Interviewer: We start with a nanobody against the YlbF family regulator of Staphylococcus aureus. How does it sit?

Target: MDTIKTYQQIEAQIHQNQTIKTKMDMLKKHQKQAVNFQNYGKQNALEQSEHTIQSIEAEINTLPIVEQFQTSQYEANQLLKMFVSTMETRLNDHNKAKHSD

Starting nanobody: EVQLVESGGGLVQAGGSLRLSCAASGFTVSGYYMTWYRQAPGKEREWVAAIAVGGNTAYADSVKGRFTISRDNSKNTVYLQMNSLKPEDTAVYYCNVQRGFFGTGSGDYWGQGTQVTVSS

Folding the sequences together gives this model.
Amino acid sequence: MDTIKTYQQIEAQIHQNQTIKTKMDMLKKHQKQAVNFQNYGKQNALEQSEHTIQSIEAEINTLPIVEQFQTSQYEANQLLKMFVSTMETRLNDHNKAKHSD
Amino acid sequence: EVQLVESGGGLVQAGGSLRLSCAASGFTVSGYYMTWYRQAPGKEREWVAAIAVGGNTAYADSVKGRFTISRDNSKNTVYLQMNSLKPEDTAVYYCNVQRGFFGTGSGDYWGQGTQVTVSS
Repeated sequence: MDTIKTYQQIEAQIHQNQTIKTKMDMLKKHQKQAVNFQNYGKQNALEQSEHTIQSIEAEINTLPIVEQFQTSQYEANQLLKMFVSTMETRLNDHNKAKHSD
Repeated sequence: EVQLVESGGGLVQAGGSLRLSCAASGFTVSGYYMTWYRQAPGKEREWVAAIAVGGNTAYADSVKGRFTISRDNSKNTVYLQMNSLKPEDTAVYYCNVQRGFFGTGSGDYWGQGTQVTVSS
């Protein structure tokens, strides 16, 4: 439960972070422009947009709170998958007992 | 044009070691969270390890102390050093990069996978 609580605290801090919000807005703007360049066949502009997108993505990925979020997200998702797998195993064992015997 | 190519898998006896490589193209690995997953026959794909841009690493409990993720930025390659291998580690191992934030799904890029088989 501490893992999920930590994830929730980090998620809340991210939503309040103006630097992340600004960079995410810039990223979305360039992604939309890249789609337009692709649709109109502007290959050189598309390539420049991709380089800009990757630069912004790298900047966001260097932020310590983003690193903490990504790490906690993987750990939380692993815990959730183990819970689901345990429930599926118990259900399958129950069904086998009904059908096999 | 993002591409990930895993290599280094094979057959090894329990207690042995293997090093997996994930060669990347179309992006620079040092700017992204790079992740290893694995999938055993009949099971869901599971997270194994990740390396953050700042170099911090994270591991699934089942592999902590035995596996080490690293990267070589000059080769644009991520590695998974697997020591003290157990038959339970038998799986196809996949490299992954996720482009995008706070989302799920198809923003992920995956390699073809490399088979690791650990015999008793």

Designer: It lies across the target's helices. In CDR3, Arg99 forms salt bridges with the target's Glu50 and Glu57, while Phe101 and Phe102 cover a hydrophobic patch around the target's Met24. In CDR1, Tyr32 hydrogen-bonds to that same Glu57, and CDR2 rests against the target's Glu67. Numbering is sequential along each chain, not by an antibody scheme. All structures and outcomes here are computed, not measured.

Interviewer: Any binding benefit from A52I/G54S/R99S?

Designer: None. It's a large predicted liability, with no reliable placement on the target. Serine cannot replace Arg99's salt bridges, though the CDR2 swaps beside the target's Glu67 may contribute.

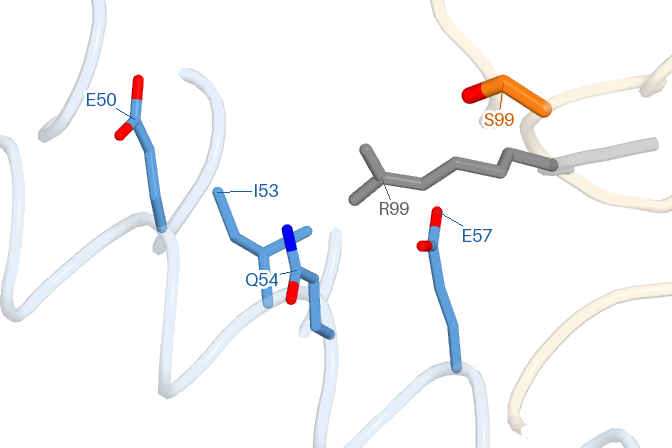
R99S near the target's Glu50 and Glu57, with the old side chain gray, the new one orange and target residues blue. Here and below, any dashes link polar atoms that lie close in one sampled model; the text goes by what most predictions agree on, which may be fewer bonds.

Interviewer: If the starting design acquires Y33N/R99K, which way does binding move?

Designer: Sharply downward, most likely. Asn33 hydrogen-bonds to the target's Gln70 and Tyr74, but Lys99 bridges only to its Glu57, losing Glu50. Arginine's broad charged tip may span the glutamates better than lysine's.

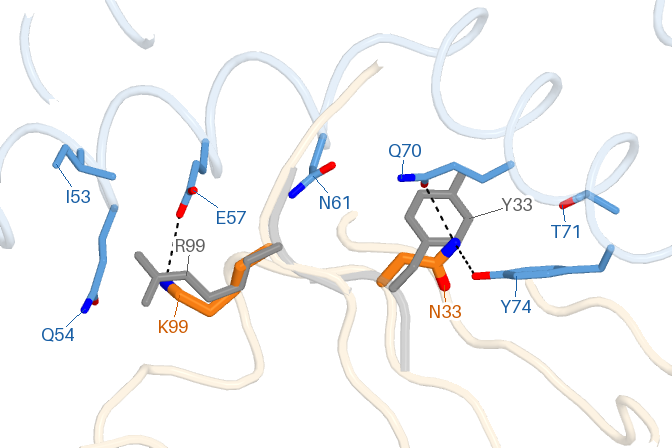
Y33N/R99K with the target's Glu57, Gln70 and Tyr74.

Interviewer: Does G26H/Y32I/R99H leave binding intact?

Designer: No, predicted binding is badly impaired and the pose becomes uncertain. Isoleucine lacks Tyr32's hydroxyl and histidine is short and mostly neutral, so both probably lose their hold on the target's Glu57.

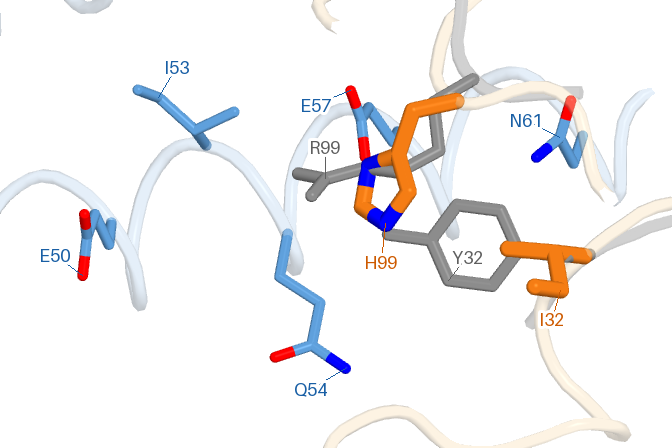
R99H and Y32I near the target's Glu50 and Glu57.

Interviewer: Tell me if R99L/F101Y compromises binding.

Designer: Severely, in the prediction, which finds no dependable pose. Leucine offers the target's glutamates no charge, and Tyr101 brings a hydroxyl to a largely hydrophobic contact.

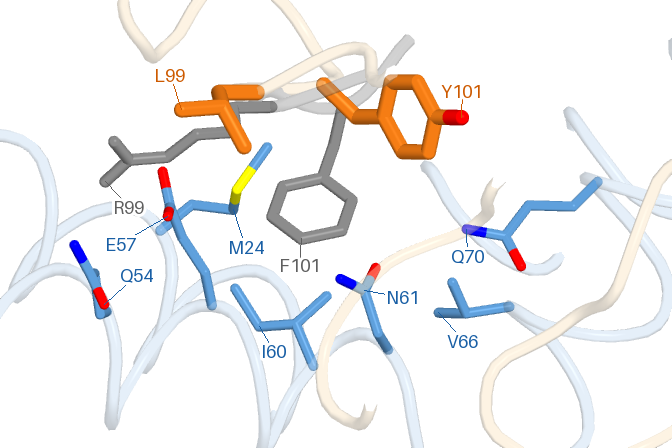
R99L/F101Y near the target's Met24, Glu57 and Ile60.

Interviewer: Is anything gained from Y32F/A52N/R99Y?

Designer: No, the predicted loss is large, and the placement is unclear. The binder gives up both a hydroxyl and a charge that served the target's Glu57, a plausible cause.

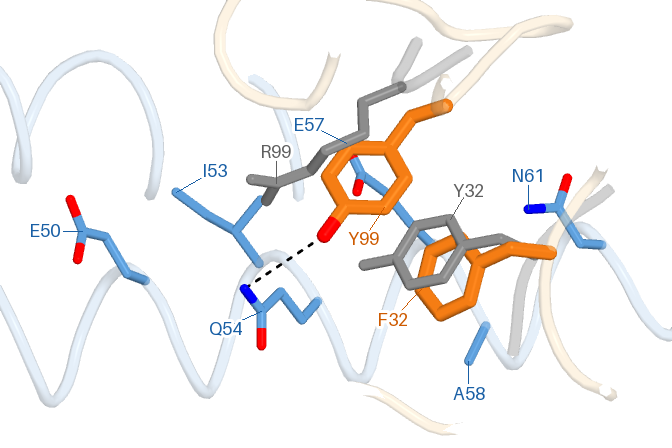
R99Y and Y32F near the target's Glu50 and Glu57.

Interviewer: With F27H/A52L/R99Y, where does binding go?

Designer: Far downward, most likely, again without a trustworthy pose. Tyr32 remains this time, so it apparently cannot compensate. Losing Arg99 is the common thread, although it never changes alone.

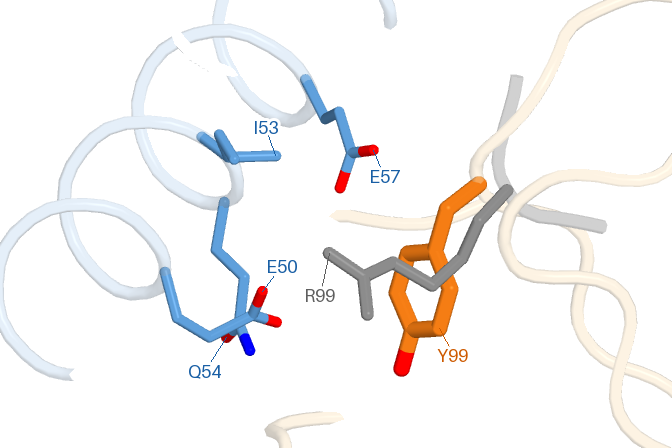
R99Y laid onto the earlier design's pose, near the target's Glu50 and Glu57.

Interviewer: Does binding survive G26E/Y33G/F102H?

Designer: Yes, essentially untouched in the prediction. Glu26 keeps the backbone hydrogen bond to the target's Gln54, while Gly33 only grazes its Gln70. His102 trades hydrophobic contacts for the target's Glu11 and His15, hydrogen-bonding to the latter. Gains and losses may cancel, and the starting design stays.

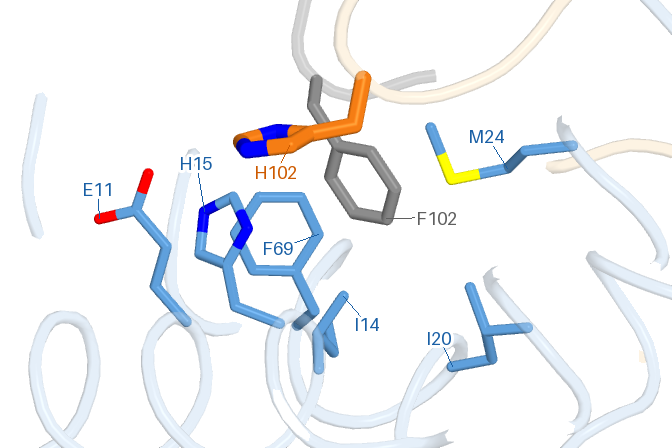
F102H with the target's Glu11, His15, Met24 and Phe69.

Interviewer: Does V53S/F101Y compromise binding?

Designer: No, predicted binding is about level. Ser53 loses touch with the target's Thr62, while Tyr101 gives up the target's Leu27 and hydrogen-bonds to its Asn61. Neither swap is kept.

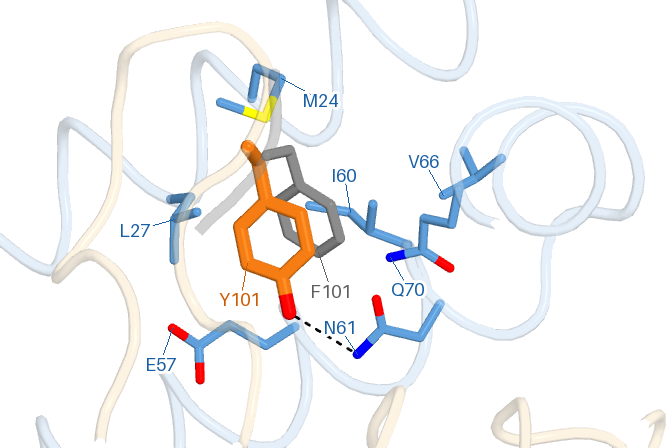
F101Y with the target's Met24, Leu27 and Asn61.

Interviewer: Any benefit from F102Y/T104I?

Designer: Yes, a predicted benefit. Tyr102 keeps its ring against the target's Met24 and Phe69 and adds hydrogen bonds to its Glu11 and His15, apparently suiting a hydrophobic patch with a polar rim. Ile104 meets the target's Met24, Leu27 and Lys28, where threonine had no steady contact. The binder's Gly100 backbone also bonds to the target's Glu57. Both swaps go into the best design so far.

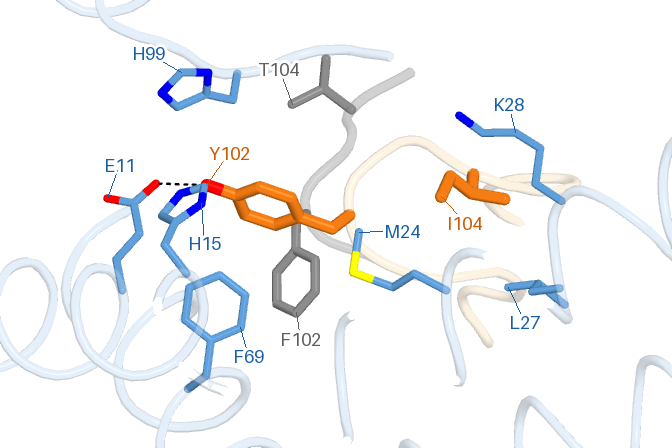
F102Y/T104I with the target's Glu11, His15, Met24, Leu27 and Lys28.

Interviewer: Suppose that design acquires G31S/Y33W/A58V. Which way does binding move?

Designer: Upward, most likely. Trp33 gives up a hydrogen bond to the target's Thr71, but its broader ring spans the target's Glu67, Gln70, Thr71 and Tyr74. Val58 also meets that Tyr74, and Ser31 touches the target's Ala58 while keeping the backbone bond to its Asn61. Fuller surface coverage probably helps, and all three carry forward.

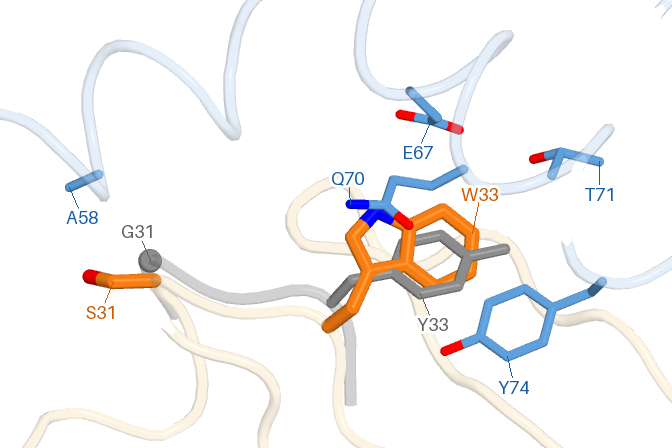
Y33W and G31S with the target's Ala58, Glu67, Gln70 and Tyr74.

Interviewer: Does Y32N/W33Y/F101I leave binding intact?

Designer: No, predicted binding suffers greatly, and no pose is credible. Phe101 had nestled among the target's Ile14, Ile20, Met24, Ile60, Val66 and Phe69. Isoleucine may underfill that pocket, but the CDR1 side chains shrink too.

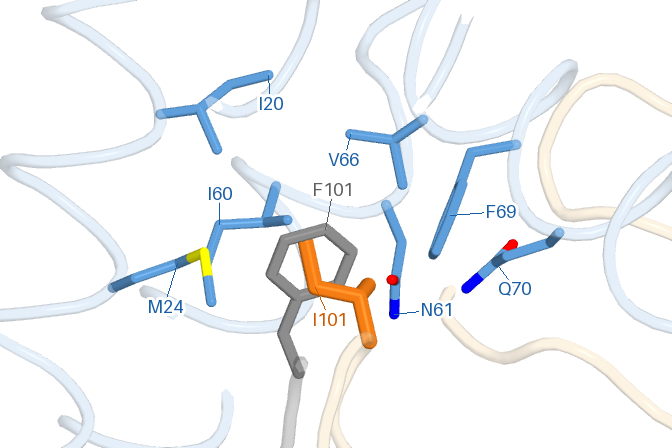
F101I near the target's Ile20, Met24, Ile60 and Phe69.

Interviewer: Tell me if Y32F/G105Y compromises binding.

Designer: Yes, in the model it does. Phe32 still leans on the target's Glu57 but cannot hydrogen-bond to it. That loss may outweigh new bonds, including one from Tyr105's backbone to the target's Gln31.

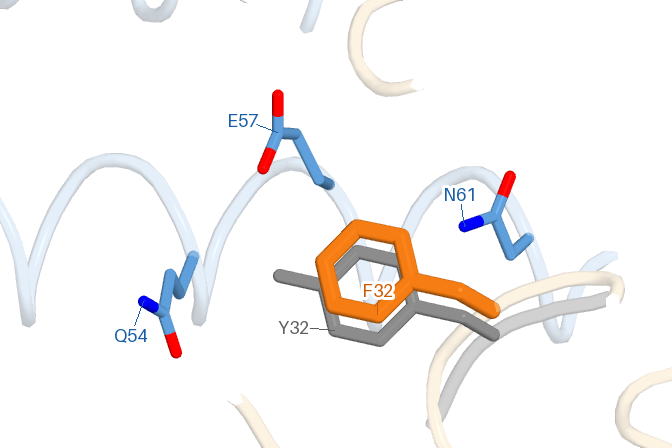
Y32F near the target's Gln54, Glu57 and Asn61.

Interviewer: Any gain from Y32M/G100T/F101Y?

Designer: None. It's a predicted liability. Met32 and Thr100 both lose hydrogen bonds to the target's Glu57. Tyr101 bonds to the target's Asn61 but leaves much of the pocket, and Tyr102 loses its hydrogen bonds. F101Y was tolerated in an earlier setting, so it may not be the main cause.

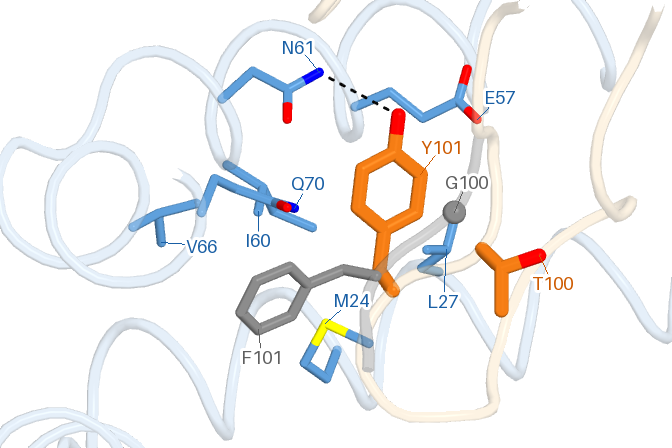
F101Y and G100T near the target's Met24, Glu57 and Asn61.

Interviewer: If the best design so far takes F27R/Y32L, where does binding head?

Designer: Steeply downward, most likely. Arg27 gains a salt bridge to the target's Glu57, but Leu32 cannot hydrogen-bond there, and Arg99 loses the target's Glu50. Extra positive charge seems no substitute for the original arrangement.

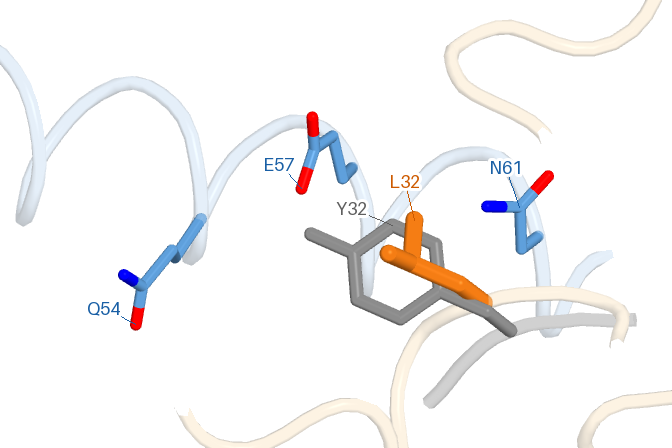
Y32L near the target's Gln54, Glu57 and Asn61.

Interviewer: Does binding hold with A50I/Y59L/R99Q?

Designer: No, the prediction is far poorer, with no convincing placement. Glutamine is polar but cannot form Arg99's salt bridges. Ile50 also adds bulk beside the target's Tyr74, so the blame may be shared.

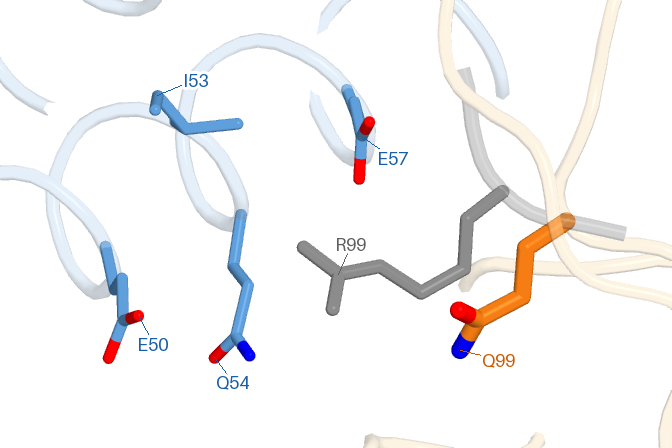
R99Q near the target's Glu50 and Glu57.

Interviewer: Is binding compromised by G26V/G105L?

Designer: Yes, it is predicted to weaken. Val26 keeps the backbone bond to the target's Gln54, and Leu105 rests against its Gln31, so the contacts don't explain this. The loops may need glycine's flexibility.

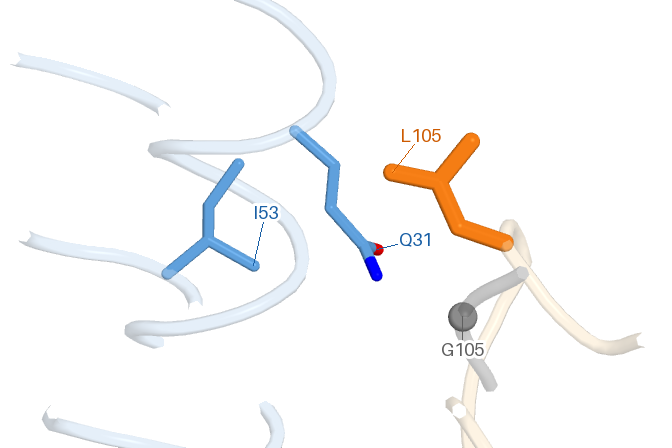
G105L with the target's Gln31 and Ile53.

Interviewer: Does T28Y/V29F/S106Q bring any benefit?

Designer: Yes, a predicted one. Where threonine only brushed the target's Gln54, Tyr28 lies against its His51 and Gln54 and hydrogen-bonds to both, the latter through the backbone, as Gly26's bond disappears. Gln106 reaches the target's Glu50 with a hydrogen bond, while Phe29 has no steady contact. Longer polar side chains appear to extend the hold on this helix. All three join the best design so far.

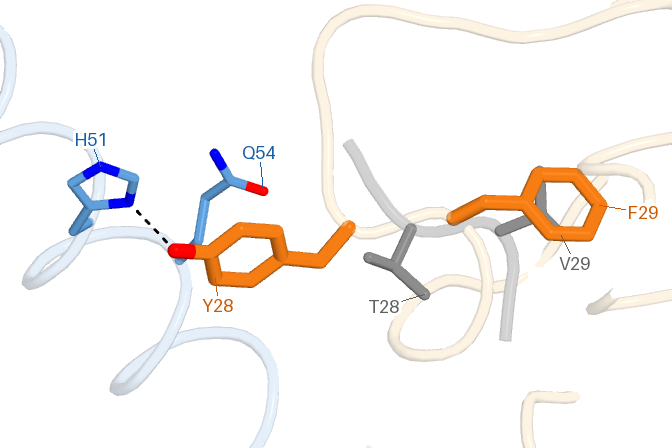
T28Y and V29F near the target's His51 and Gln54.

Interviewer: Add F27N/Y28Q/A50I. Which way does binding move?

Designer: Well downward, most likely. Gln28 touches the target's Gln54 but loses its His51, and Asn27 makes no lasting contact. Ile50 still meets the target's Tyr74, yet the binder's Trp33 and Thr35 lose that ring, perhaps through crowding.

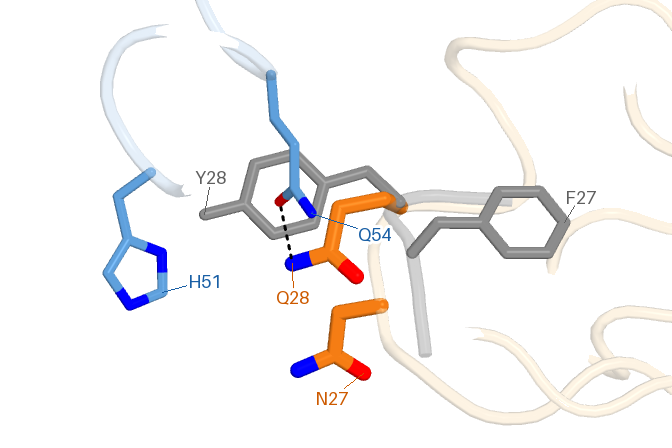
Y28Q and F27N near the target's His51 and Gln54.

Interviewer: Does Y28T/I104S/G105D leave binding intact?

Designer: No, it impairs predicted binding. Thr28 bonds to the target's Gln54 but loses its His51. Ser104 trades contact with the target's Leu27 and Lys28 for a hydrogen bond to its Gln31, and Asp105 finds no steady partner. Polar bonds seemingly don't repay the lost packing.

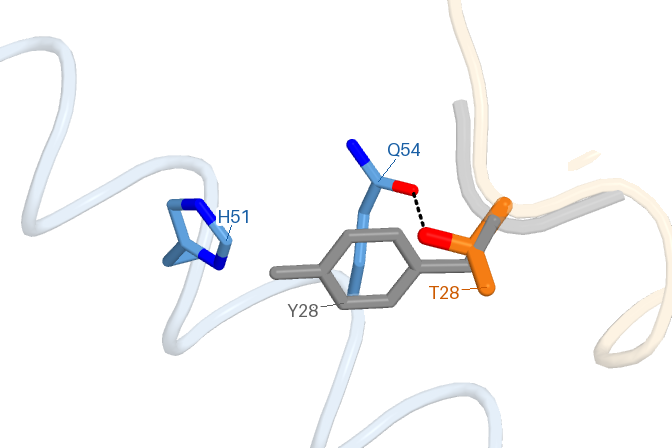
Y28T with the target's His51 and Gln54.

Interviewer: Which design is best overall?

Designer: The one carrying T28Y/V29F/G31S/Y33W/A58V/F102Y/T104I/S106Q. Its predicted binding is far better than the start's, and its modelled interface is confident.

Final nanobody: EVQLVESGGGLVQAGGSLRLSCAASGFYFSSYWMTWYRQAPGKEREWVAAIAVGGNTVYADSVKGRFTISRDNSKNTVYLQMNSLKPEDTAVYYCNVQRGFYGIGQGDYWGQGTQVTVSS

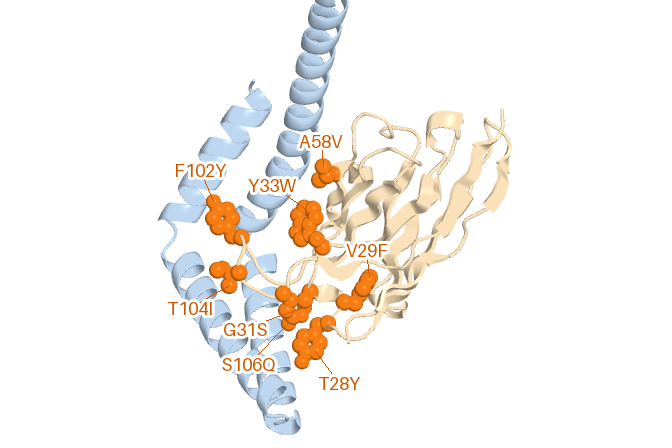
The whole final complex, with the target pale blue, the binder pale orange and side chains that differ from the start as orange spheres.

Interviewer: So what does this target want from a binder?

Designer: The predictions favor arginine at binder position 99 for the target's Glu50 and Glu57, supported by Tyr32's hydroxyl, Gly100's backbone and Gln106. For the target's hydrophobic patch, they favor phenylalanine at 101 in the pocket, tyrosine at 102 reaching the polar rim, and isoleucine at 104. On the flanks, they favor large aromatics: the binder's Tyr28 against the target's His51 and Gln54, and its Trp33 against the target's Gln70 and Tyr74.

They argue against replacing the binder's Arg99, even with lysine, or its Tyr32, and against shrinking positions 28 and 104, enlarging Ala50 or giving up Gly105. Since the swaps come in groups, each single-position preference remains an inference.